Engineer: Which surface of the antitoxin HigA1 does this 94-residue minibinder cover?

The target is: MATLKELMAKQSPDSQQRIAAKAAEIRQSVALNLLREELQMSQTEMAAAMGVKQPTIAKMEQADNDPRLSTLKRYIAALGGELSINVTLPTGKKVSFNL

The starting binder is: SPVIERALRELAALVDKFLVLVQVLLEVRDRGDREGIRETEERIDYTFKEVVELYREVRDRILREVEDPREREASLTAARMLLRGAQKALARVQ

Here is the predicted structure of the unmutated complex.
Amino acid sequence: MATLKELMAKQSPDSQQRIAAKAAEIRQSVALNLLREELQMSQTEMAAAMGVKQPTIAKMEQADNDPRLSTLKRYIAALGGELSINVTLPTGKKVSFNL
Amino acid sequence: SPVIERALRELAALVDKFLVLVQVLLEVRDRGDREGIRETEERIDYTFKEVVELYREVRDRILREVEDPREREASLTAARMLLRGAQKALARVQ
Repeated sequence: MATLKELMAKQSPDSQQRIAAKAAEIRQSVALNLLREELQMSQTEMAAAMGVKQPTIAKMEQADNDPRLSTLKRYIAALGGELSINVTLPTGKKVSFNL
Repeated sequence: SPVIERALRELAALVDKFLVLVQVLLEVRDRGDREGIRETEERIDYTFKEVVELYREVRDRILREVEDPREREASLTAARMLLRGAQKALARVQ
């Protein structure tokens, strides 16, 4: 059975880059879906809380979306949460700040 | 707890591997690579079983070792979200 490393090695360099980028987008999109669902909010309820239409929420939660930080902040605020950023520098130093 | 944080990072790394596999499957399907499809589907099935098994081990360790109720619930939520992320990704290709 082929390993992930072996399967990736069979892909062209362009495909490898596209795969990595899309996997990262899926990870982000899946996380937003899960946060909303964990708080038991429908996309329609989320849209109402943000003052947008339901298709806007559906688009935000799609794998290929790359929302601006301000949009993500509004999304998290509508869930009743607060968005922060954690940065780990090459020295190992950790910096945290709220948006 | 540093031990639980490491366990959650291990689960997260395995889920990340699984998401890459799902994306490989979409690529090989898009170009009609029948051997690539077969190989990738086999690895996906195996790796998803690994995700479920590791999730259970992490969940059980949290329940056993984390005494603070708020930390315990946060850790269980993190583990559950990781498993559900893999499940949703799997559903996209079934």

Analyst: It covers the target's mostly helical N-terminal stretch, where hydrophobic Leu4, Leu7, Ile19, Ile26 and Leu34 lie among charged side chains. All structures and binding changes here are computed, not measured.

Engineer: Is Leu19 to Glu in the binder bad news for binding?

Analyst: No, good news: predicted binding rises. In helix 1, the leucine rests against target Ile26 and Arg27, while the glutamate meets target Ala23 and Ile26. Binder Arg84 also loses a salt bridge to target Glu37. These contacts don't explain the gain, but the mutant becomes the baseline, the design that later mutations build on.

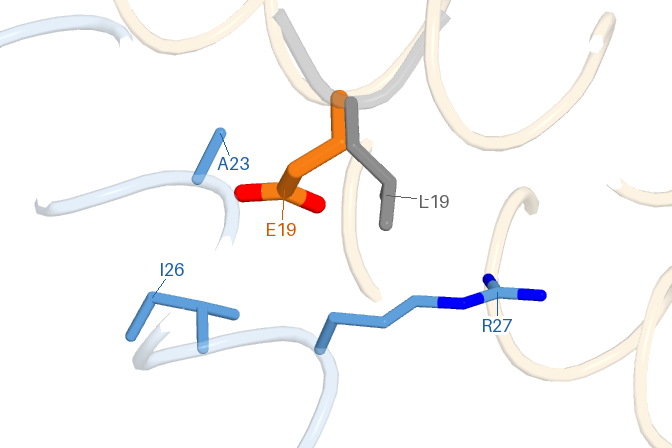
Binder Leu19 (gray) to Glu (orange), with target Ala23, Ile26 and Arg27 in blue. These views use one predicted model apiece and draw its polar contacts as dashes; some don't hold up in repeat predictions, and the text doesn't count them.

Engineer: Would you keep or drop a mutant with Gln23 to Ile and Thr40 to Ile?

Analyst: Drop it; predicted binding suffers badly. Binder Gln23, in helix 1, lies against target Ile19, Lys22 and Ala23, and Thr40, in helix 2, against target Leu7. The mutant can't be placed reliably on the target. A branched isoleucine may crowd either site, but neither mutation can be blamed alone.

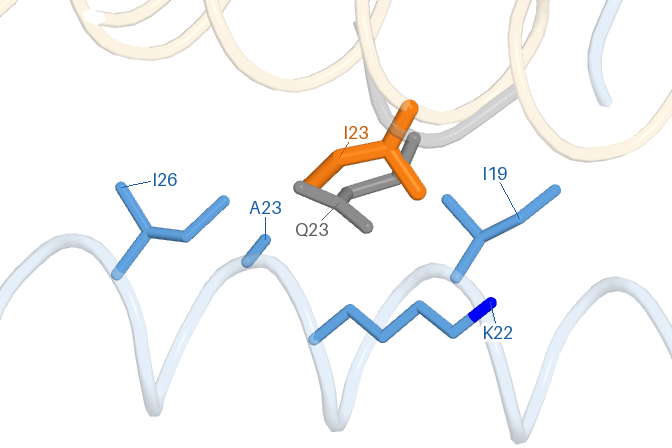
Binder Gln23 to Ile, with target Ile19, Lys22, Ala23 and Ile26.

Engineer: Is Arg84 to Glu better, worse or the same as the baseline?

Analyst: Far worse, in the prediction. This helix 3 arginine touches target Leu34 and pairs with Glu38. The glutamate finds no lasting contact, and binder Lys88 leaves target Leu34 too. Repulsion from the target's Glu37 and Glu38 is a likely cause.

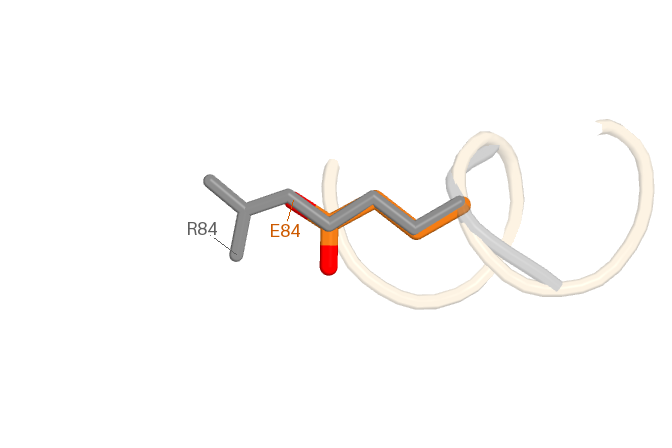
Binder Arg84 to Glu, with the old binder overlaid on the new pose and no target residue near enough to draw.

Engineer: Would Gln23 to Ala bind better or worse?

Analyst: Better, as modelled, so it joins the baseline. Alanine still meets target Ile19, Lys22 and Ala23. Binder Val22 now reaches target Ile26, Leu26 reaches target Lys22, and Glu19 pairs with target Arg27, although contacts with target Met8 and Glu37 are lost. The smaller side chain probably lets helix 1 settle closer.

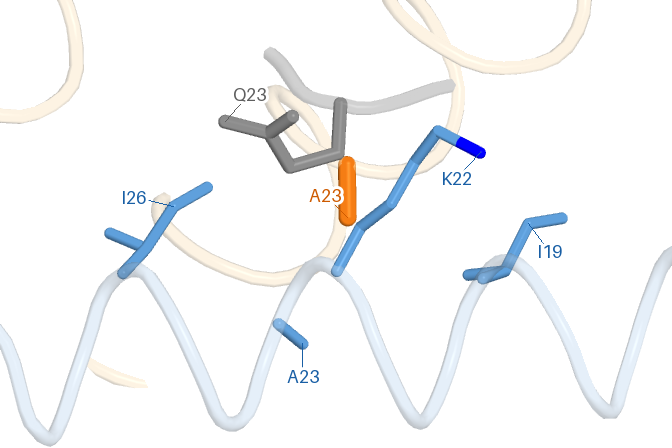
Binder Gln23 to Ala, with target Ile19, Lys22, Ala23 and Ile26.

Engineer: Would Arg92 to Ile be a step backward?

Analyst: No, the prediction is more like standing still. This helix 3 position trades a salt bridge with target Glu25 for hydrophobic contact with Ile26. Binder Lys88 gains target Val30 and Glu37, while Met81 loses target Leu35. The exchanges may cancel, and the baseline stays.

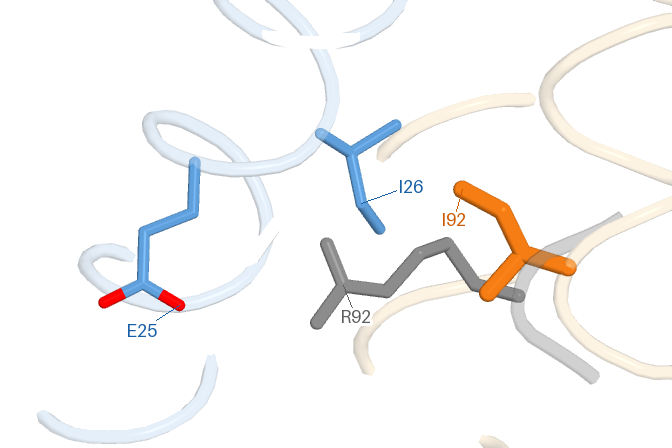
Binder Arg92 to Ile, with target Glu25 and Ile26.

Engineer: Rate Arg43 to Ala as positive, negative or null for affinity.

Analyst: Null is the expectation, so arginine stays. From helix 2, it lies against target Met1 and Leu7 and hydrogen-bonds to the Ala2 backbone. Alanine only grazes those residues, which suggests the long side chain adds little.

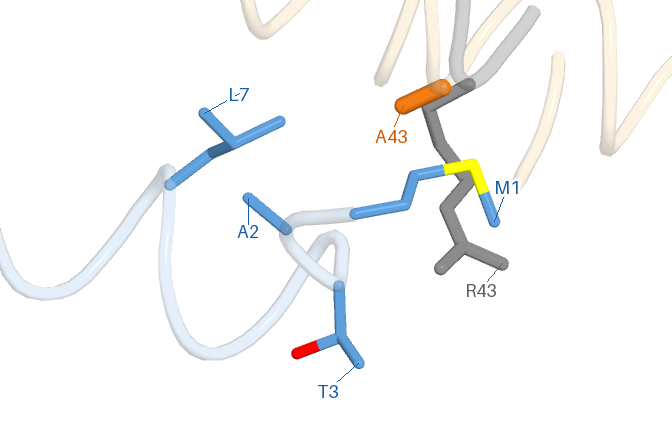
Binder Arg43 to Ala, with target Met1, Ala2, Thr3 and Leu7.

Engineer: Is Arg43 to Ser bad news?

Analyst: No, the predicted news is neutral, and it isn't adopted. Serine keeps the hydrogen bond to target Ala2 but gives up Met1 and Leu7. Binder Glu42 also loses target Met1, and Arg92 its pairing with target Glu25. Position 43 again looks tolerant.

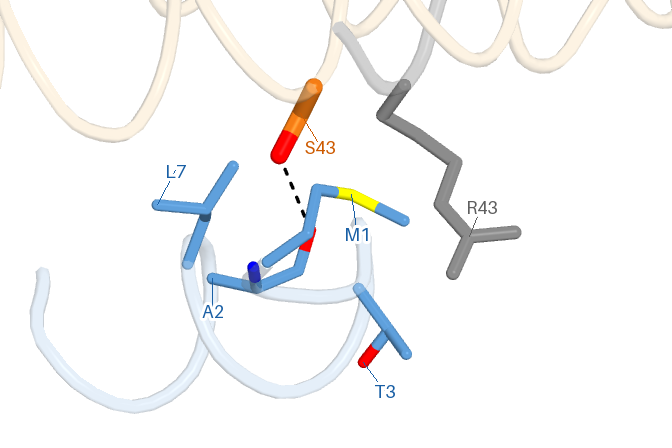
Binder Arg43 to Ser, with target Met1, Ala2, Thr3 and Leu7.

Engineer: Keep or drop Arg84 to Asn?

Analyst: Either way; computed binding hardly shifts, and the baseline stands. Asparagine holds on to target Leu34 without the Glu38 salt bridge. That bridge therefore seems dispensable, and glutamate's trouble here more likely comes from its negative charge.

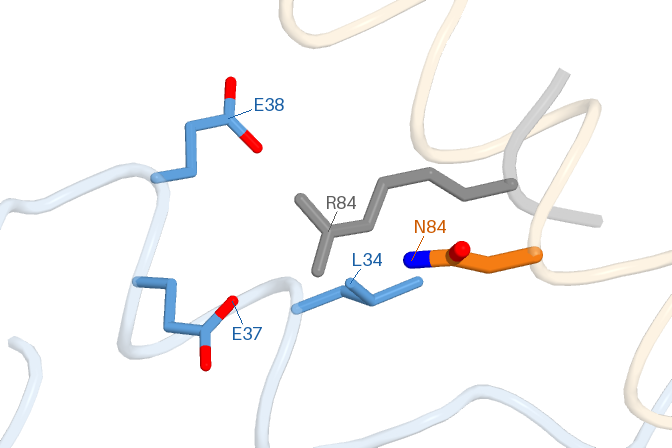
Binder Arg84 to Asn, with target Leu34, Glu37 and Glu38.

Engineer: Is Leu26 to Asn better, worse or the same?

Analyst: Worse, by prediction. The helix 1 leucine lies along target Lys22, which asparagine scarcely reaches. Binder Asp30 loses its salt bridge to that lysine, and contacts with target Arg18 and Glu25 slip, though binder Lys88 picks up others. Leucine probably suits the hydrocarbon stem of Lys22 better than a polar amide does, and it stays.

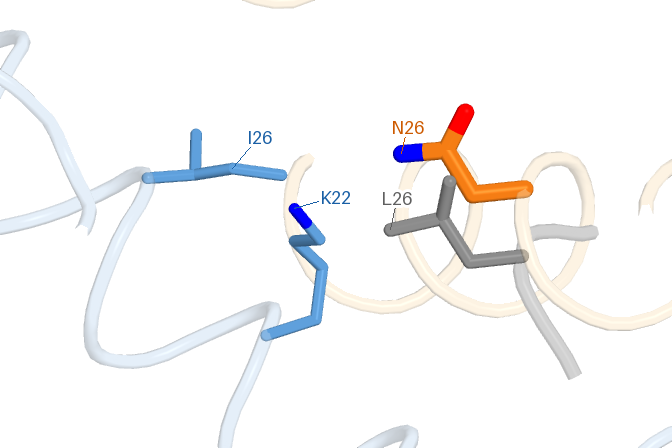
Binder Leu26 to Asn, with target Lys22 and Ile26.

Engineer: Would Glu39 to Asp bind better or worse?

Analyst: Neither; it is modelled as about the same and isn't carried forward. The shorter acid, in helix 2, loses touch with target Leu7 but preserves the salt bridge to Lys10, so either length seems to serve.

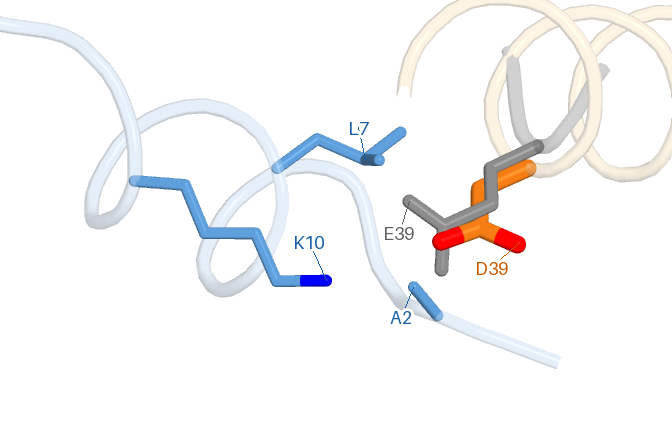
Binder Glu39 to Asp, with target Ala2, Leu7 and Lys10.

Engineer: Would Ala23 to Val with Tyr46 to Lys be a step backward?

Analyst: Yes, predicted binding worsens sharply. Valine touches the same residues as alanine, and lysine, in helix 2, still meets target Met1. However, binder Glu19 and Val22 lose target Ile26, and Leu26 loses target Lys22, despite some gains in helix 3. Valine may prop the helices apart, though the tyrosine's loss could contribute too.

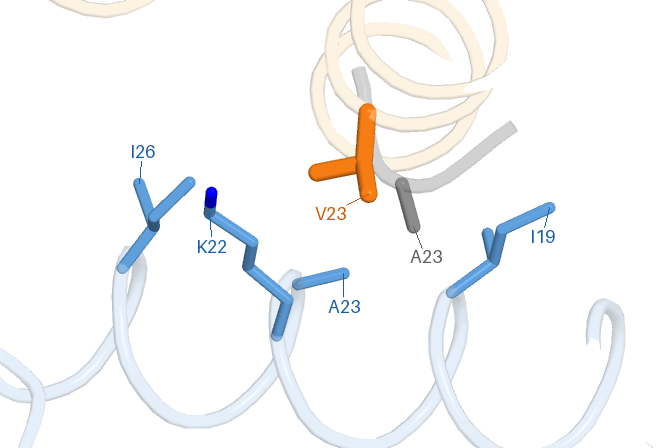
Binder Ala23 to Val, with target Ile19, Lys22, Ala23 and Ile26.

Engineer: How does Lys88 to Arg rate: positive, negative or null?

Analyst: Most likely null for computed affinity, so lysine remains. It only brushes the target around Val30 and Leu34, whereas arginine rests on target Ala31 and Leu34. Binder Met81 loses target Glu38, perhaps offsetting that gain.

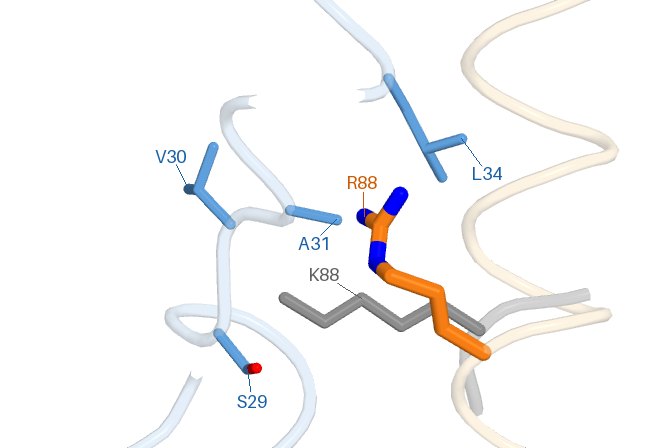
Binder Lys88 to Arg, with target Ser29, Val30, Ala31 and Leu34.

Engineer: Is combining Lys17 to Glu, Glu19 to Leu and Arg92 to Ile bad news?

Analyst: No, good news: predicted binding rises, and all three enter the baseline. Position 17, in helix 1, stays against target Leu4. The restored Leu19 keeps target Ile26 and lies along Arg27 in place of the salt bridge. Ile92 leaves target Glu25 for Ile26. More hydrophobic cover around Ile26 may help, but Ile92 alone is neutral, and no single mutation can take the credit.

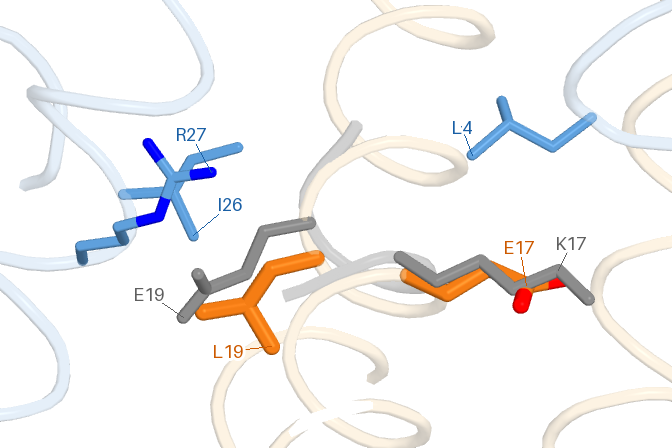
Binder Glu19 to Leu and Lys17 to Glu, with target Leu4, Ile26 and Arg27.

Engineer: Would you keep or drop Glu39 to Asp with Ile92 to Met?

Analyst: Either way; modelled binding is about level, so the baseline holds. Aspartate retains the bridge to target Lys10. Methionine stays on target Ile26 and also reaches Ala63, with no evident benefit.

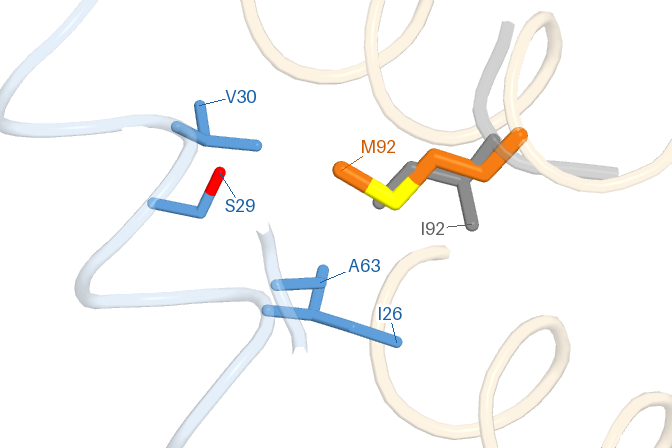
Binder Ile92 to Met, with target Ile26, Ser29, Val30 and Ala63.

Engineer: Is Arg84 to Phe with Lys88 to Asp better, worse or the same?

Analyst: Better in the prediction, and both carry forward. In the baseline, both old residues pair with target Glu37, and Lys88 also touches target Asn33 and Leu34. Phe84 merely skims target Leu34, as Asp88 does target Val30 and Asn33, and binder Arg80 loses its bridge to target Glu38. The contacts don't account for this improvement.

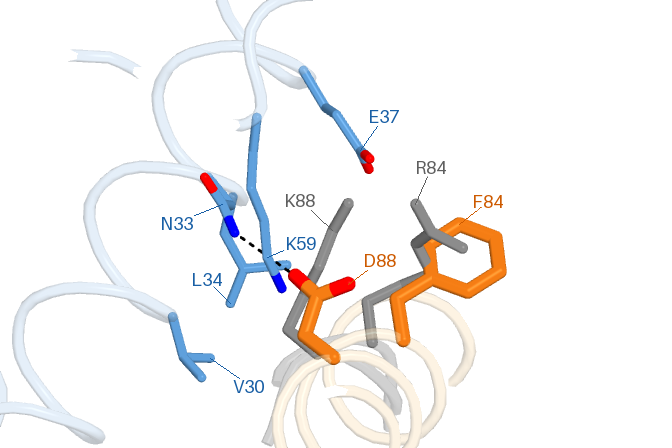
Binder Lys88 to Asp and Arg84 to Phe, with target Val30, Asn33, Leu34, Glu37 and Lys59.

Engineer: Would Asp16 to Gln, Leu21 to Gln and Glu39 to Asp together bind better or worse?

Analyst: Far worse, as computed. In helix 1, position 16 swaps its salt bridge with target Arg27 for a hydrogen bond, and position 21 puts a polar amide against target Leu4. Asp39 still pairs with target Lys10. Binder Leu19 and Val22 lose target Ile26, although helices 2 and 3 gain contacts. Since Glu39 to Asp alone is neutral on an earlier baseline, suspicion falls on one or both glutamines.

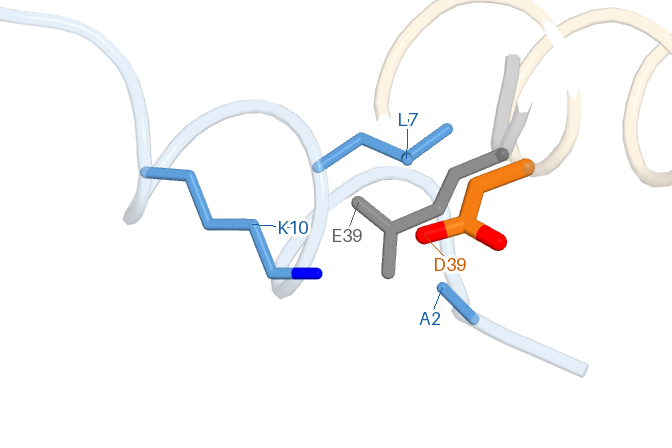
Binder Glu39 to Asp, with target Ala2, Leu7 and Lys10.

Engineer: Which design is best overall?

Analyst: The one carrying Lys17 to Glu, Gln23 to Ala, Arg84 to Phe, Lys88 to Asp and Arg92 to Ile. It is predicted to bind far better than the start, with a confidently modelled interface.

Its sequence is: SPVIERALRELAALVDEFLVLVAVLLEVRDRGDREGIRETEERIDYTFKEVVELYREVRDRILREVEDPREREASLTAARMLLFGAQDALAIVQ

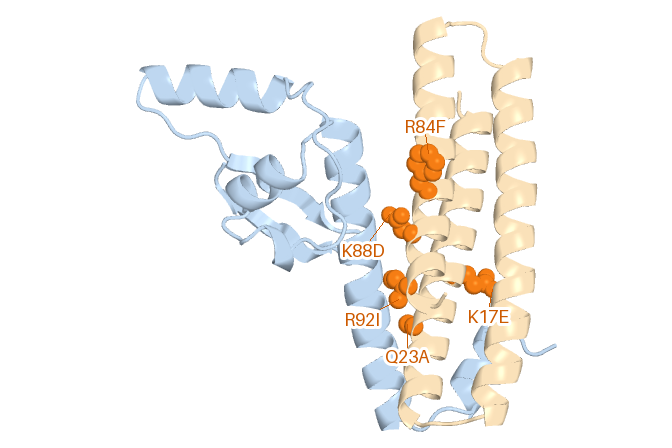
The final complex, with the target pale blue, the binder pale orange and side chains that differ from the start as orange spheres.

Engineer: What does this target want from a binder?

Analyst: The predictions favor an interface carried by helix 1, with a small alanine at binder position 23 and hydrophobic side chains around it. Leu19 and Val22, joined by Ile92 from helix 3, cover target Ile26. Val20 and Leu21 cover target Leu4, Val24 meets target Ile19, and Leu26 lines target Lys22. The binder's acidic Asp16, Glu27, Asp30 and Glu39 pair with the target's Arg27, Arg18, Lys22 and Lys10.

Binder position 39 accepts either acid, 43 tolerates small residues, and helix 3's salt bridges appear optional. The predictions argue against glutamate at binder 84 and asparagine at 26. Less certainly, because these come with other mutations, they also disfavor branched side chains at 23 and glutamine at 16 or 21.